# Fitting a nanobody to maturase K

The starting design is a nanobody that lies against the strands of maturase K from Rotaria, using all three CDR loops and part of its framework.

Target sequence: MSPNSIIILLIDHFLCTRIQSQQIFREYVAKKDFFNGLKSGEFSIYDRFNRNLLFRLESRYDFLQKAELFAYPQRQIVGSIKNNFVMWLYDSDIQIFDMFYNQWIPGKITRTFPQFLFRYNIQYGNRRLFLEHLPFSFTSEIRDELAPSYVLARIRKRLSSLILPNTYDVQVYTNELPDAIYFLALSALDHNDSILGRSHQNTNGNKQ

Starting binder: EVQLVESGGGLVQAGGSLRLSCVASGILSDDDLLAWYRQPPGNERDWVATISGDNIRYADSVKGRFTVSRDNAKNTLYLQMNSLEPEDTATYYCWDIWDNIWGQGTLVTVSS

This is the structural model for those sequences.
Amino acid sequence: MSPNSIIILLIDHFLCTRIQSQQIFREYVAKKDFFNGLKSGEFSIYDRFNRNLLFRLESRYDFLQKAELFAYPQRQIVGSIKNNFVMWLYDSDIQIFDMFYNQWIPGKITRTFPQFLFRYNIQYGNRRLFLEHLPFSFTSEIRDELAPSYVLARIRKRLSSLILPNTYDVQVYTNELPDAIYFLALSALDHNDSILGRSHQNTNGNKQ
Amino acid sequence: EVQLVESGGGLVQAGGSLRLSCVASGILSDDDLLAWYRQPPGNERDWVATISGDNIRYADSVKGRFTVSRDNAKNTLYLQMNSLEPEDTATYYCWDIWDNIWGQGTLVTVSS
């Protein structure tokens, strides 16, 4: 087999792998509110054109202890997150109104030592997912523990977040789960970013 | 420990009205996320309504007939049920979503 034939086979394999990449089903732009002295960790979530407000995450207390997710235009509550104080850990209880079951479905988002820096565990009903920050990037991915080769959602922090309030692009690759899961996971990701500060990262990508 | 106690259930004819009460042992406020559920005989619990501050959401099957309200001074959540139908027969529960606390339920029977 000639060297040129080996190169062609490798290129063809790479292109086949890329062609098999997952389809984006929905895209969102999530914009963090400026801190107003009373509430923090609030987000407005727009369509991919940054025009129509689709969801809003609103805090109930001065520090991200409790927040509610509202769906627009009717401003209907579709999710909640309650942060539990646990020293040196992240632990939250979530509830999502699942439109398919017409029910509130419980879950949890947690991070324990030694996963502190890179990975959250997400439980939603009987589904076990994880959120993982990709090294040397502004990107985090949500995957199913039982099928970790498939990305459920990708959350990318925009470079403008270095000088402006945090803005995230959210790409969803599945119709099987409520998108509220990914927005509540974003709240957890951003909460840790605010607590750890810039000294934790080499890139100036972390704000609050 | 916070407890929730429902009352006001009973037998009512179709087309009638009842008001259910859910009294909390702790202080209720607009910050609480509360819900009404019902369990028809032999069935699973069905969501009825959710209240958070002034934001209230109803199941389609009860919209326009049921009204949720809260009296924080009395630590009480209310469910006003009008135009009752036999399909509304169930044990009605209140639920504190934040703390995952359920009441014991109050039975409503709607006769034809």
């Amino acid at each position: 087999m000639s060297p040129n034939s080996i190169i062609i086979l490798l290129i063809d394999h790479f292109l086949c792998t890329r062609i098999q990449s997952q389809q984006i089903f929905r895209e969102y732009v999530a914009k963090k509110d400026f801190f107003n002295g009373l509430k923090s960790g609030e987000f407005s979530i727009y369509d991919r054109f940054n025009r129509n407000l689709l969801f809003r995450l609103e805090s109930r207390y001065d520090f991200l202890q409790k927040a509610e997710l509202f769906a627009y235009p009717q401003r209907q509550i579709v999710g909640s997150i309650k942060n539990n104080f646990v020293m040196w850990l992240y632990d939250s209880d979530i509830q999502i109104f699942d439109m398919f079951y017409n029910q509130w479905i419980p879950g949890k988002i947690t991070r324990t030592f030694p996963q502190f820096l890179f990975r959250y565990n997400i439980q939603y009903g009987n589904r076990r997912l994880f959120l993982e920050h990709l090294p040397f990037s502004f990107t985090s991915e949500i995957r199913d523990e039982l099928a970790p080769s498939y990305v459920l959602a990708r959350i990318r922090k925009r470079l403008s977040s270095l000088i402006l309030p945090n803005t995230y692009d959210v790409q969803v690759y599945t119709n099987e789960l409520p998108d509220a899961i990914y927005f509540l996971a974003l709240s957890a990701l951003d909460h840790n970013d605010s607590i750890l500060g810039r000294s934790h990262q080499n890139t100036n990508g972390n704000k609050q | 420990e916070v407890q929730l106690v429902e009352s006001g259930g009973g037998l009512v004819q179709a087309g009638g009205s009842l008001r259910l009460s859910c009294v909390a042992s702790g202080i209720l406020s607009d910050d609480d996320l509360l819900a009404w559920y019902r369990q028809p005989p032999g069935n699973e619990r069905d969501w009825v309504a959710t209240i958070s501050g002034d934001n209230i959401r109803y199941a389609d099957s009860v919209k326009g007939r049921f009204t949720v309200s809260r009296d924080n001074a009395k630590n009480t959540l209310y469910l006003q049920m009008n135009s009752l139908e036999p399909e509304d027969t169930a044990t009605y529960y209140c639920w504190d979503i934040w703390d995952n606390i359920w009441g014991q339920g109050t039975l409503v029977t709607v006769s034809s």

With each chain numbered sequentially, binder Y37, T50 and W95 gather around target W104. Binder D31 and D99 form salt bridges with target R60 and K82, respectively. All structures and binding changes here are computed, not measured.

## CDR3 and the CDR2 flank

Problem: Binder I97 rests against target Q95. Should I expect I to S at position 97 to boost binding?

Solution: Yes, a boost is predicted, and this mutant becomes the running best. S97 only grazes Q95 and hydrogen bonds to target Q103 disappear, while binder L33 reaches target W104. The smaller side chain may let the binder resettle.

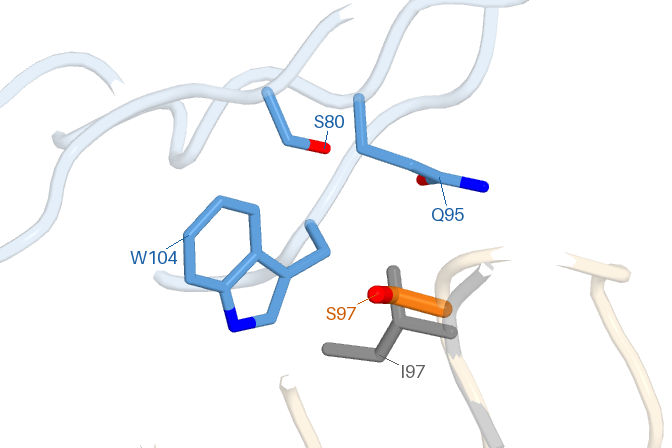
I to S at position 97, with the old side chain gray, the new one orange, and target S80, Q95 and W104 blue. Dashes in these pictures mark polar contacts in a single prediction; the text goes by what most predictions agree on, which may be fewer bonds.

Problem: Binder R57 lies against target F97 and M99. Would R to Y at position 57 hurt binding?

Solution: Yes, it's predicted to hurt badly. No reliable placement emerges, perhaps because a rigid ring cannot fit where a flexible chain does.

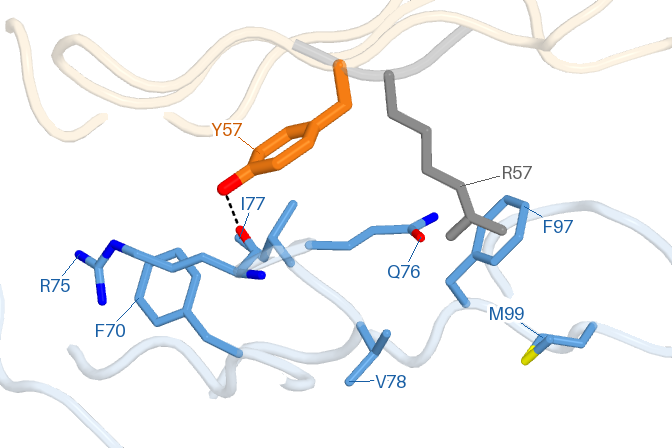
R to Y at position 57, near target Q76, F97 and M99.

## Around target W104 and I77

Problem: Binder T50 hydrogen-bonds to target W104, N55 to the backbone of target R75 and I77, and D99 pairs with target K82. Does combining T to V at position 50, N to Y at 55 and D to K at 99 improve or worsen binding?

Solution: It greatly worsens predicted binding, leaving the pose uncertain. Valine lacks the hydroxyl and lysine could repel K82, but no edit is isolated.

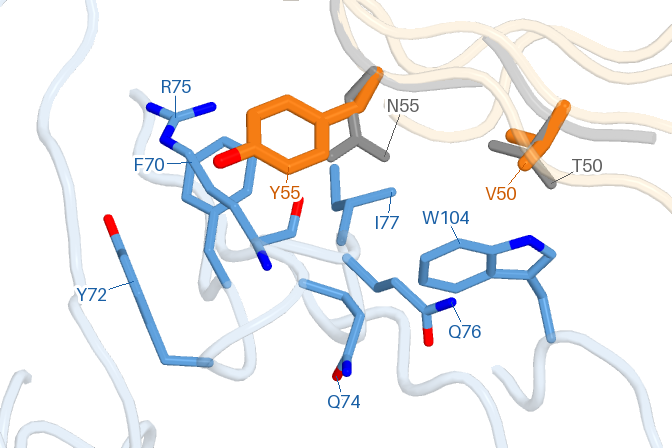
N to Y at 55 and T to V at 50, overlaid on the earlier pose near target F70 and W104.

Problem: Binder L33 touches target I77 and W104, T50 bonds to W104, and S97 grazes target Q95. Should I expect a boost from L to T at position 33, T to L at 50 and S to N at 97?

Solution: No, expect a steep decline. There is no dependable structure to show which edit is responsible.

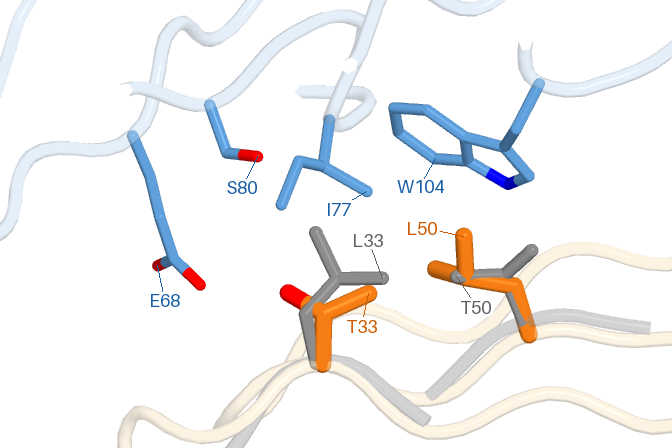
L to T at 33 and T to L at 50, overlaid on the earlier pose near target I77 and W104.

Problem: Would L to H at position 33 alone hurt binding, given leucine's contacts with target I77 and W104?

Solution: Yes, it's predicted to hurt severely, and the binder finds no convincing position. A polar ring may suit these hydrophobic neighbors poorly.

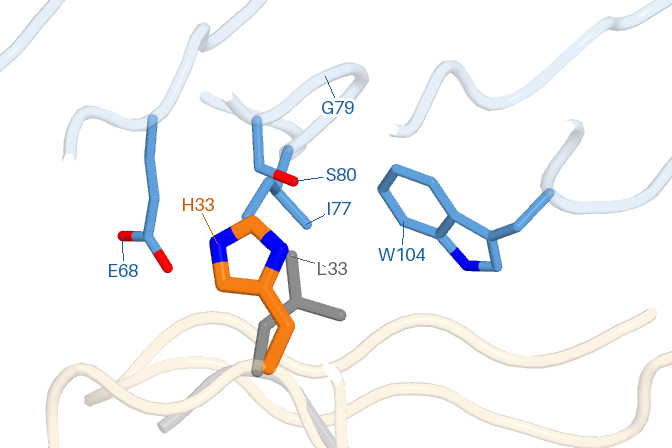
L to H at position 33, overlaid on the earlier pose near target I77 and W104.

Problem: Binder R57 still meets target F97 and M99. Can you tell me whether R to Q at position 57 improves or worsens binding?

Solution: It improves predicted binding and joins the running best. Q57 lies against target Q76 and I77 and hydrogen-bonds to the I77 backbone, which its shorter, neutral side chain seems well placed to reach.

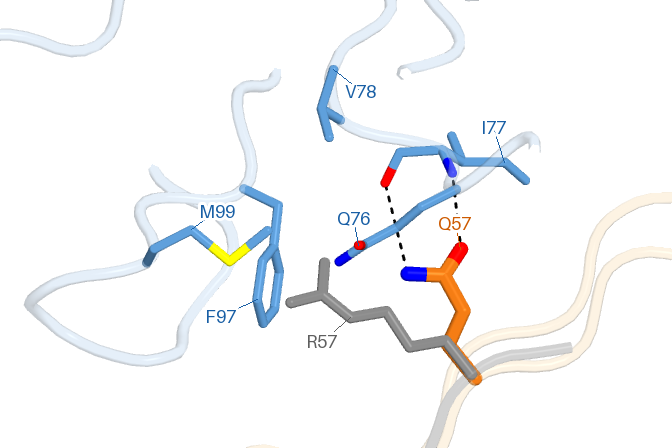
R to Q at position 57, near target Q76, I77 and F97.

Problem: Binder L33 and T50 now touch target W104, and N55 touches target I77. Should I expect a boost from L to I at position 33, T to F at 50 and N to F at 55?

Solution: No, expect a large drop, with no trustworthy pose. The rings may crowd the site, and phenylalanine cannot supply threonine's hydrogen bond.

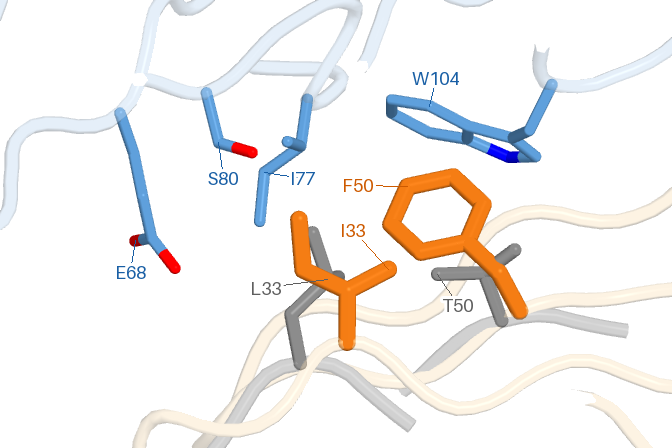
L to I at 33 and T to F at 50, near target I77 and W104.

## CDR3 and the charged patch

Problem: Binder S97 skims target S80 and Q95. Would S to E at position 97 hurt binding?

Solution: Yes, it's predicted to hurt greatly. E97 gains a salt bridge to target K66 and a hydrogen bond to S80, but binder D99 loses target K82, and binder W98 loses target E68 and S80. Disturbing these neighbors probably outweighs the gains.

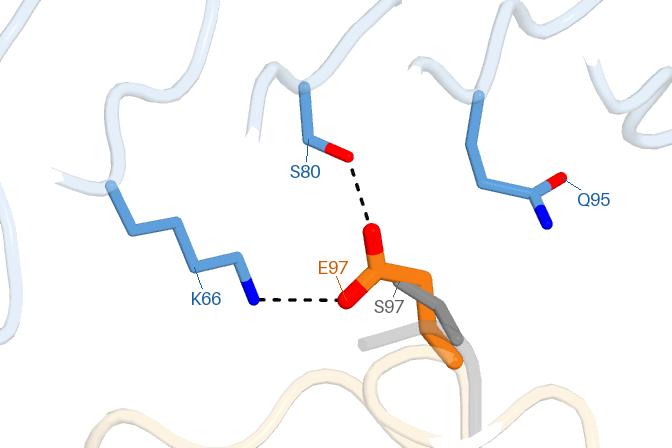
S to E at position 97, near target K66, S80 and Q95.

Problem: Binder S52 hydrogen-bonds to target R60 and E68, S97 skims target S80 and Q95, and W98 covers target K66, E68, S80 and K82. Does combining S to V at position 52, S to I at 97 and W to S at 98 improve or worsen binding?

Solution: It improves modelled binding, and all three edits carry forward. V52 meets target F70 and I77, I97 meets target Q95 and W104, and S98 retains only K66. Added hydrophobic contact may offset the losses, though no single edit can take the credit.

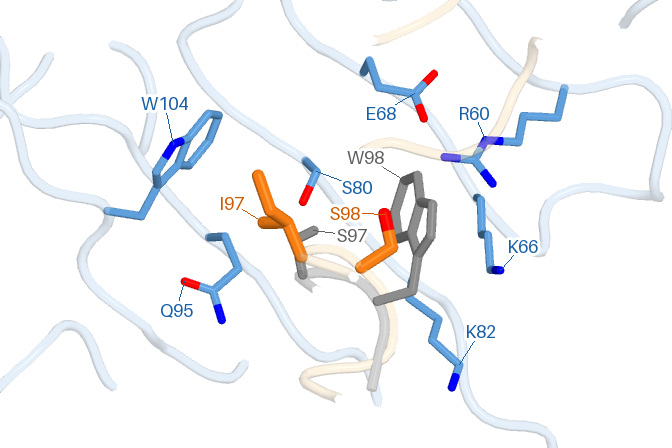
W to S at 98 and S to I at 97, near target K66, Q95 and W104.

Problem: Binder I97 now touches target Q95 and W104. Should I expect I to T at position 97 to boost binding?

Solution: No, expect a sharp decline. T97 bonds to Q95 through its backbone but loses W104, and binder S98 loses target K66. Isoleucine's reach may matter in this setting, although serine was favored earlier.

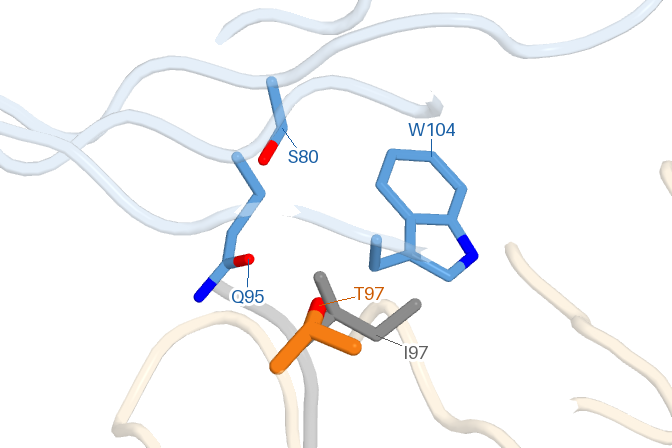
I to T at position 97, near target S80, Q95 and W104.

Problem: Binder S98 contacts only target K66. Would S to Y at position 98 hurt binding?

Solution: No, it's actually predicted to help, giving a new running best. Y98 spans target K66, E68, S80 and K82 and hydrogen-bonds to E68 and the backbone of target A67. The ring likely restores coverage while the hydroxyl adds a polar anchor.

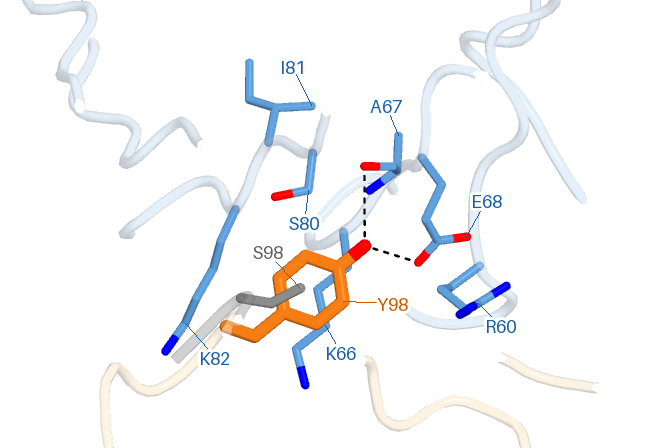
S to Y at position 98, near target K66, A67, E68 and K82.

## The loops across the target's strands

Problem: Binder D31 pairs with target R60, T50 bonds to target W104, and N55 contacts target F70 and R75. Does combining D to Q at position 31, T to L at 50 and N to Y at 55 improve or worsen binding?

Solution: It makes predicted binding much worse. Y55 packs more widely, but Q31 forms no salt bridge, L50 hardly reaches W104, and binder Y37 loses its hydrogen bonds to target Q103 and W104. The polar losses probably dominate.

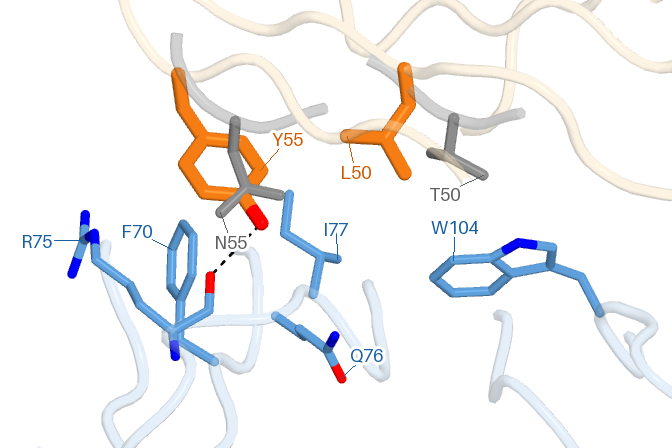
N to Y at 55 and T to L at 50, near target F70, R75 and W104.

Problem: Binder L33 leans on target I77. Should I expect L to Y at position 33 to boost binding?

Solution: No, expect a heavy loss, with no settled binding mode. Like histidine, tyrosine may be the wrong shape for this space.

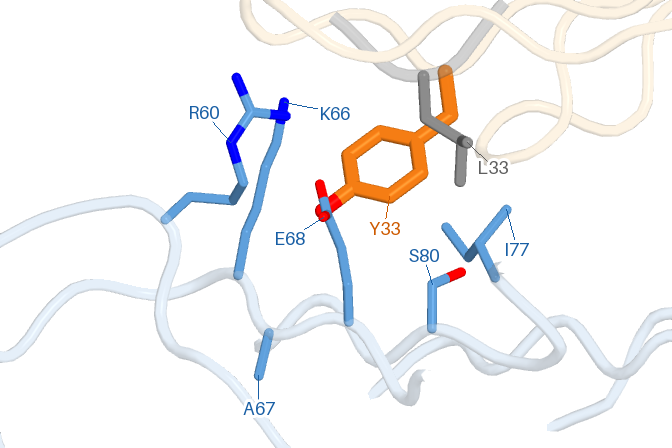
L to Y at position 33, near target E68, I77 and S80.

Problem: Binder L33 touches target I77, T50 bonds to target W104, and N55 contacts target F70 and R75. Would L to S at position 33, T to I at 50 and N to Q at 55 hurt binding?

Solution: Yes, they're predicted to hurt badly, leaving the placement unresolved. Losing both leucine's bulk and threonine's hydroxyl is a plausible cause.

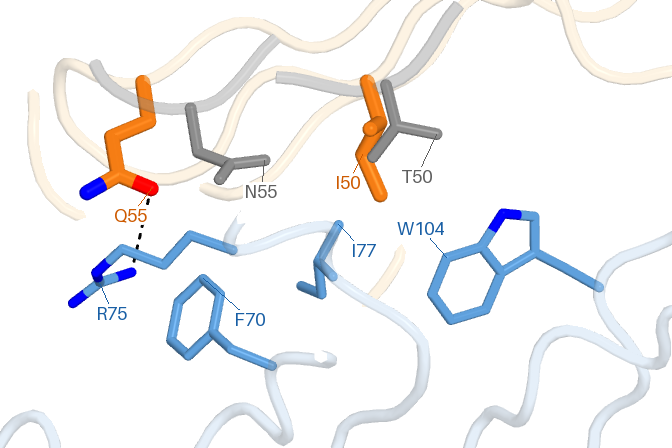
T to I at 50 and N to Q at 55, near target F70, R75 and W104.

Problem: Binder V52 now only brushes target R60, E68, F70 and I77. Can you tell me whether V to N at position 52 improves or worsens binding?

Solution: It worsens predicted binding. N52 hydrogen-bonds to E68 and rests on I77, so the contacts don't explain the decline.

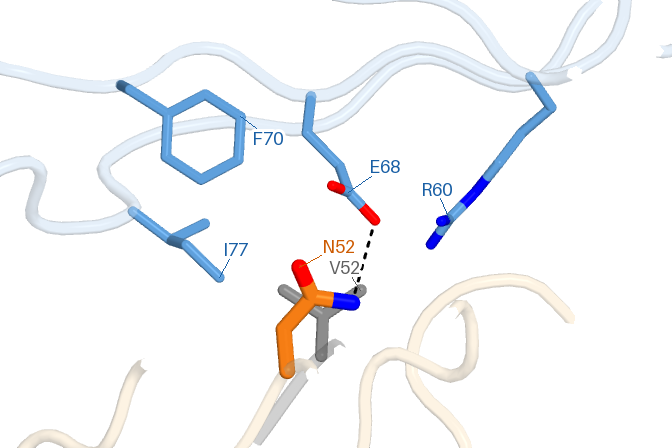
V to N at position 52, near target R60, E68, F70 and I77.

Problem: Binder I97 sits against target Q95 and W104. Should I expect I to Q at position 97 to boost binding?

Solution: No, expect a major decline, without a credible pose. A longer polar chain may be a poor substitute beside W104.

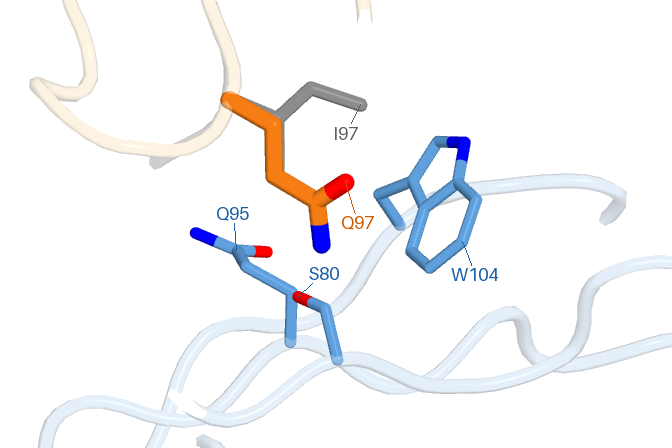
I to Q at position 97, overlaid on the earlier pose near target Q95 and W104.

## The whole interface

The best design carries S to V at position 52, R to Q at 57 and W to Y at 98, with I97 restored. It is predicted to bind far better than the start, through a confidently modelled interface.

Final binder: EVQLVESGGGLVQAGGSLRLSCVASGILSDDDLLAWYRQPPGNERDWVATIVGDNIQYADSVKGRFTVSRDNAKNTLYLQMNSLEPEDTATYYCWDIYDNIWGQGTLVTVSS

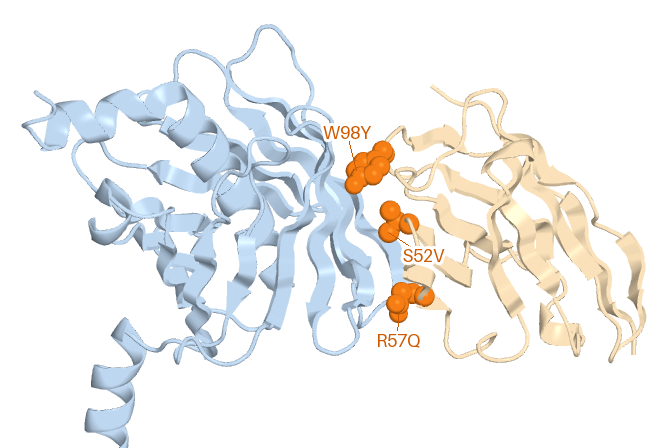
The final complex, with the target pale blue, the binder pale orange and the changed side chains as orange spheres.

The predictions favor surrounding target W104 with binder Y37, W95 and a small, hydrogen-bonding T50. They also favor leucine at 33 against target I77, amides at 55 and 57 along the target's strand, and aspartates at 31 and 99 facing target R60 and K82. The case for positions 31, 50, 55 and 99 rests on contacts and combined edits only.

Tyrosine at binder position 98 suits the charged patch. In this setting, valine is preferred to asparagine at 52, and isoleucine to threonine or glutamine at 97. The predictions argue against rings at 33 or 57, glutamate at 97, and combinations that remove the hydroxyl at 50.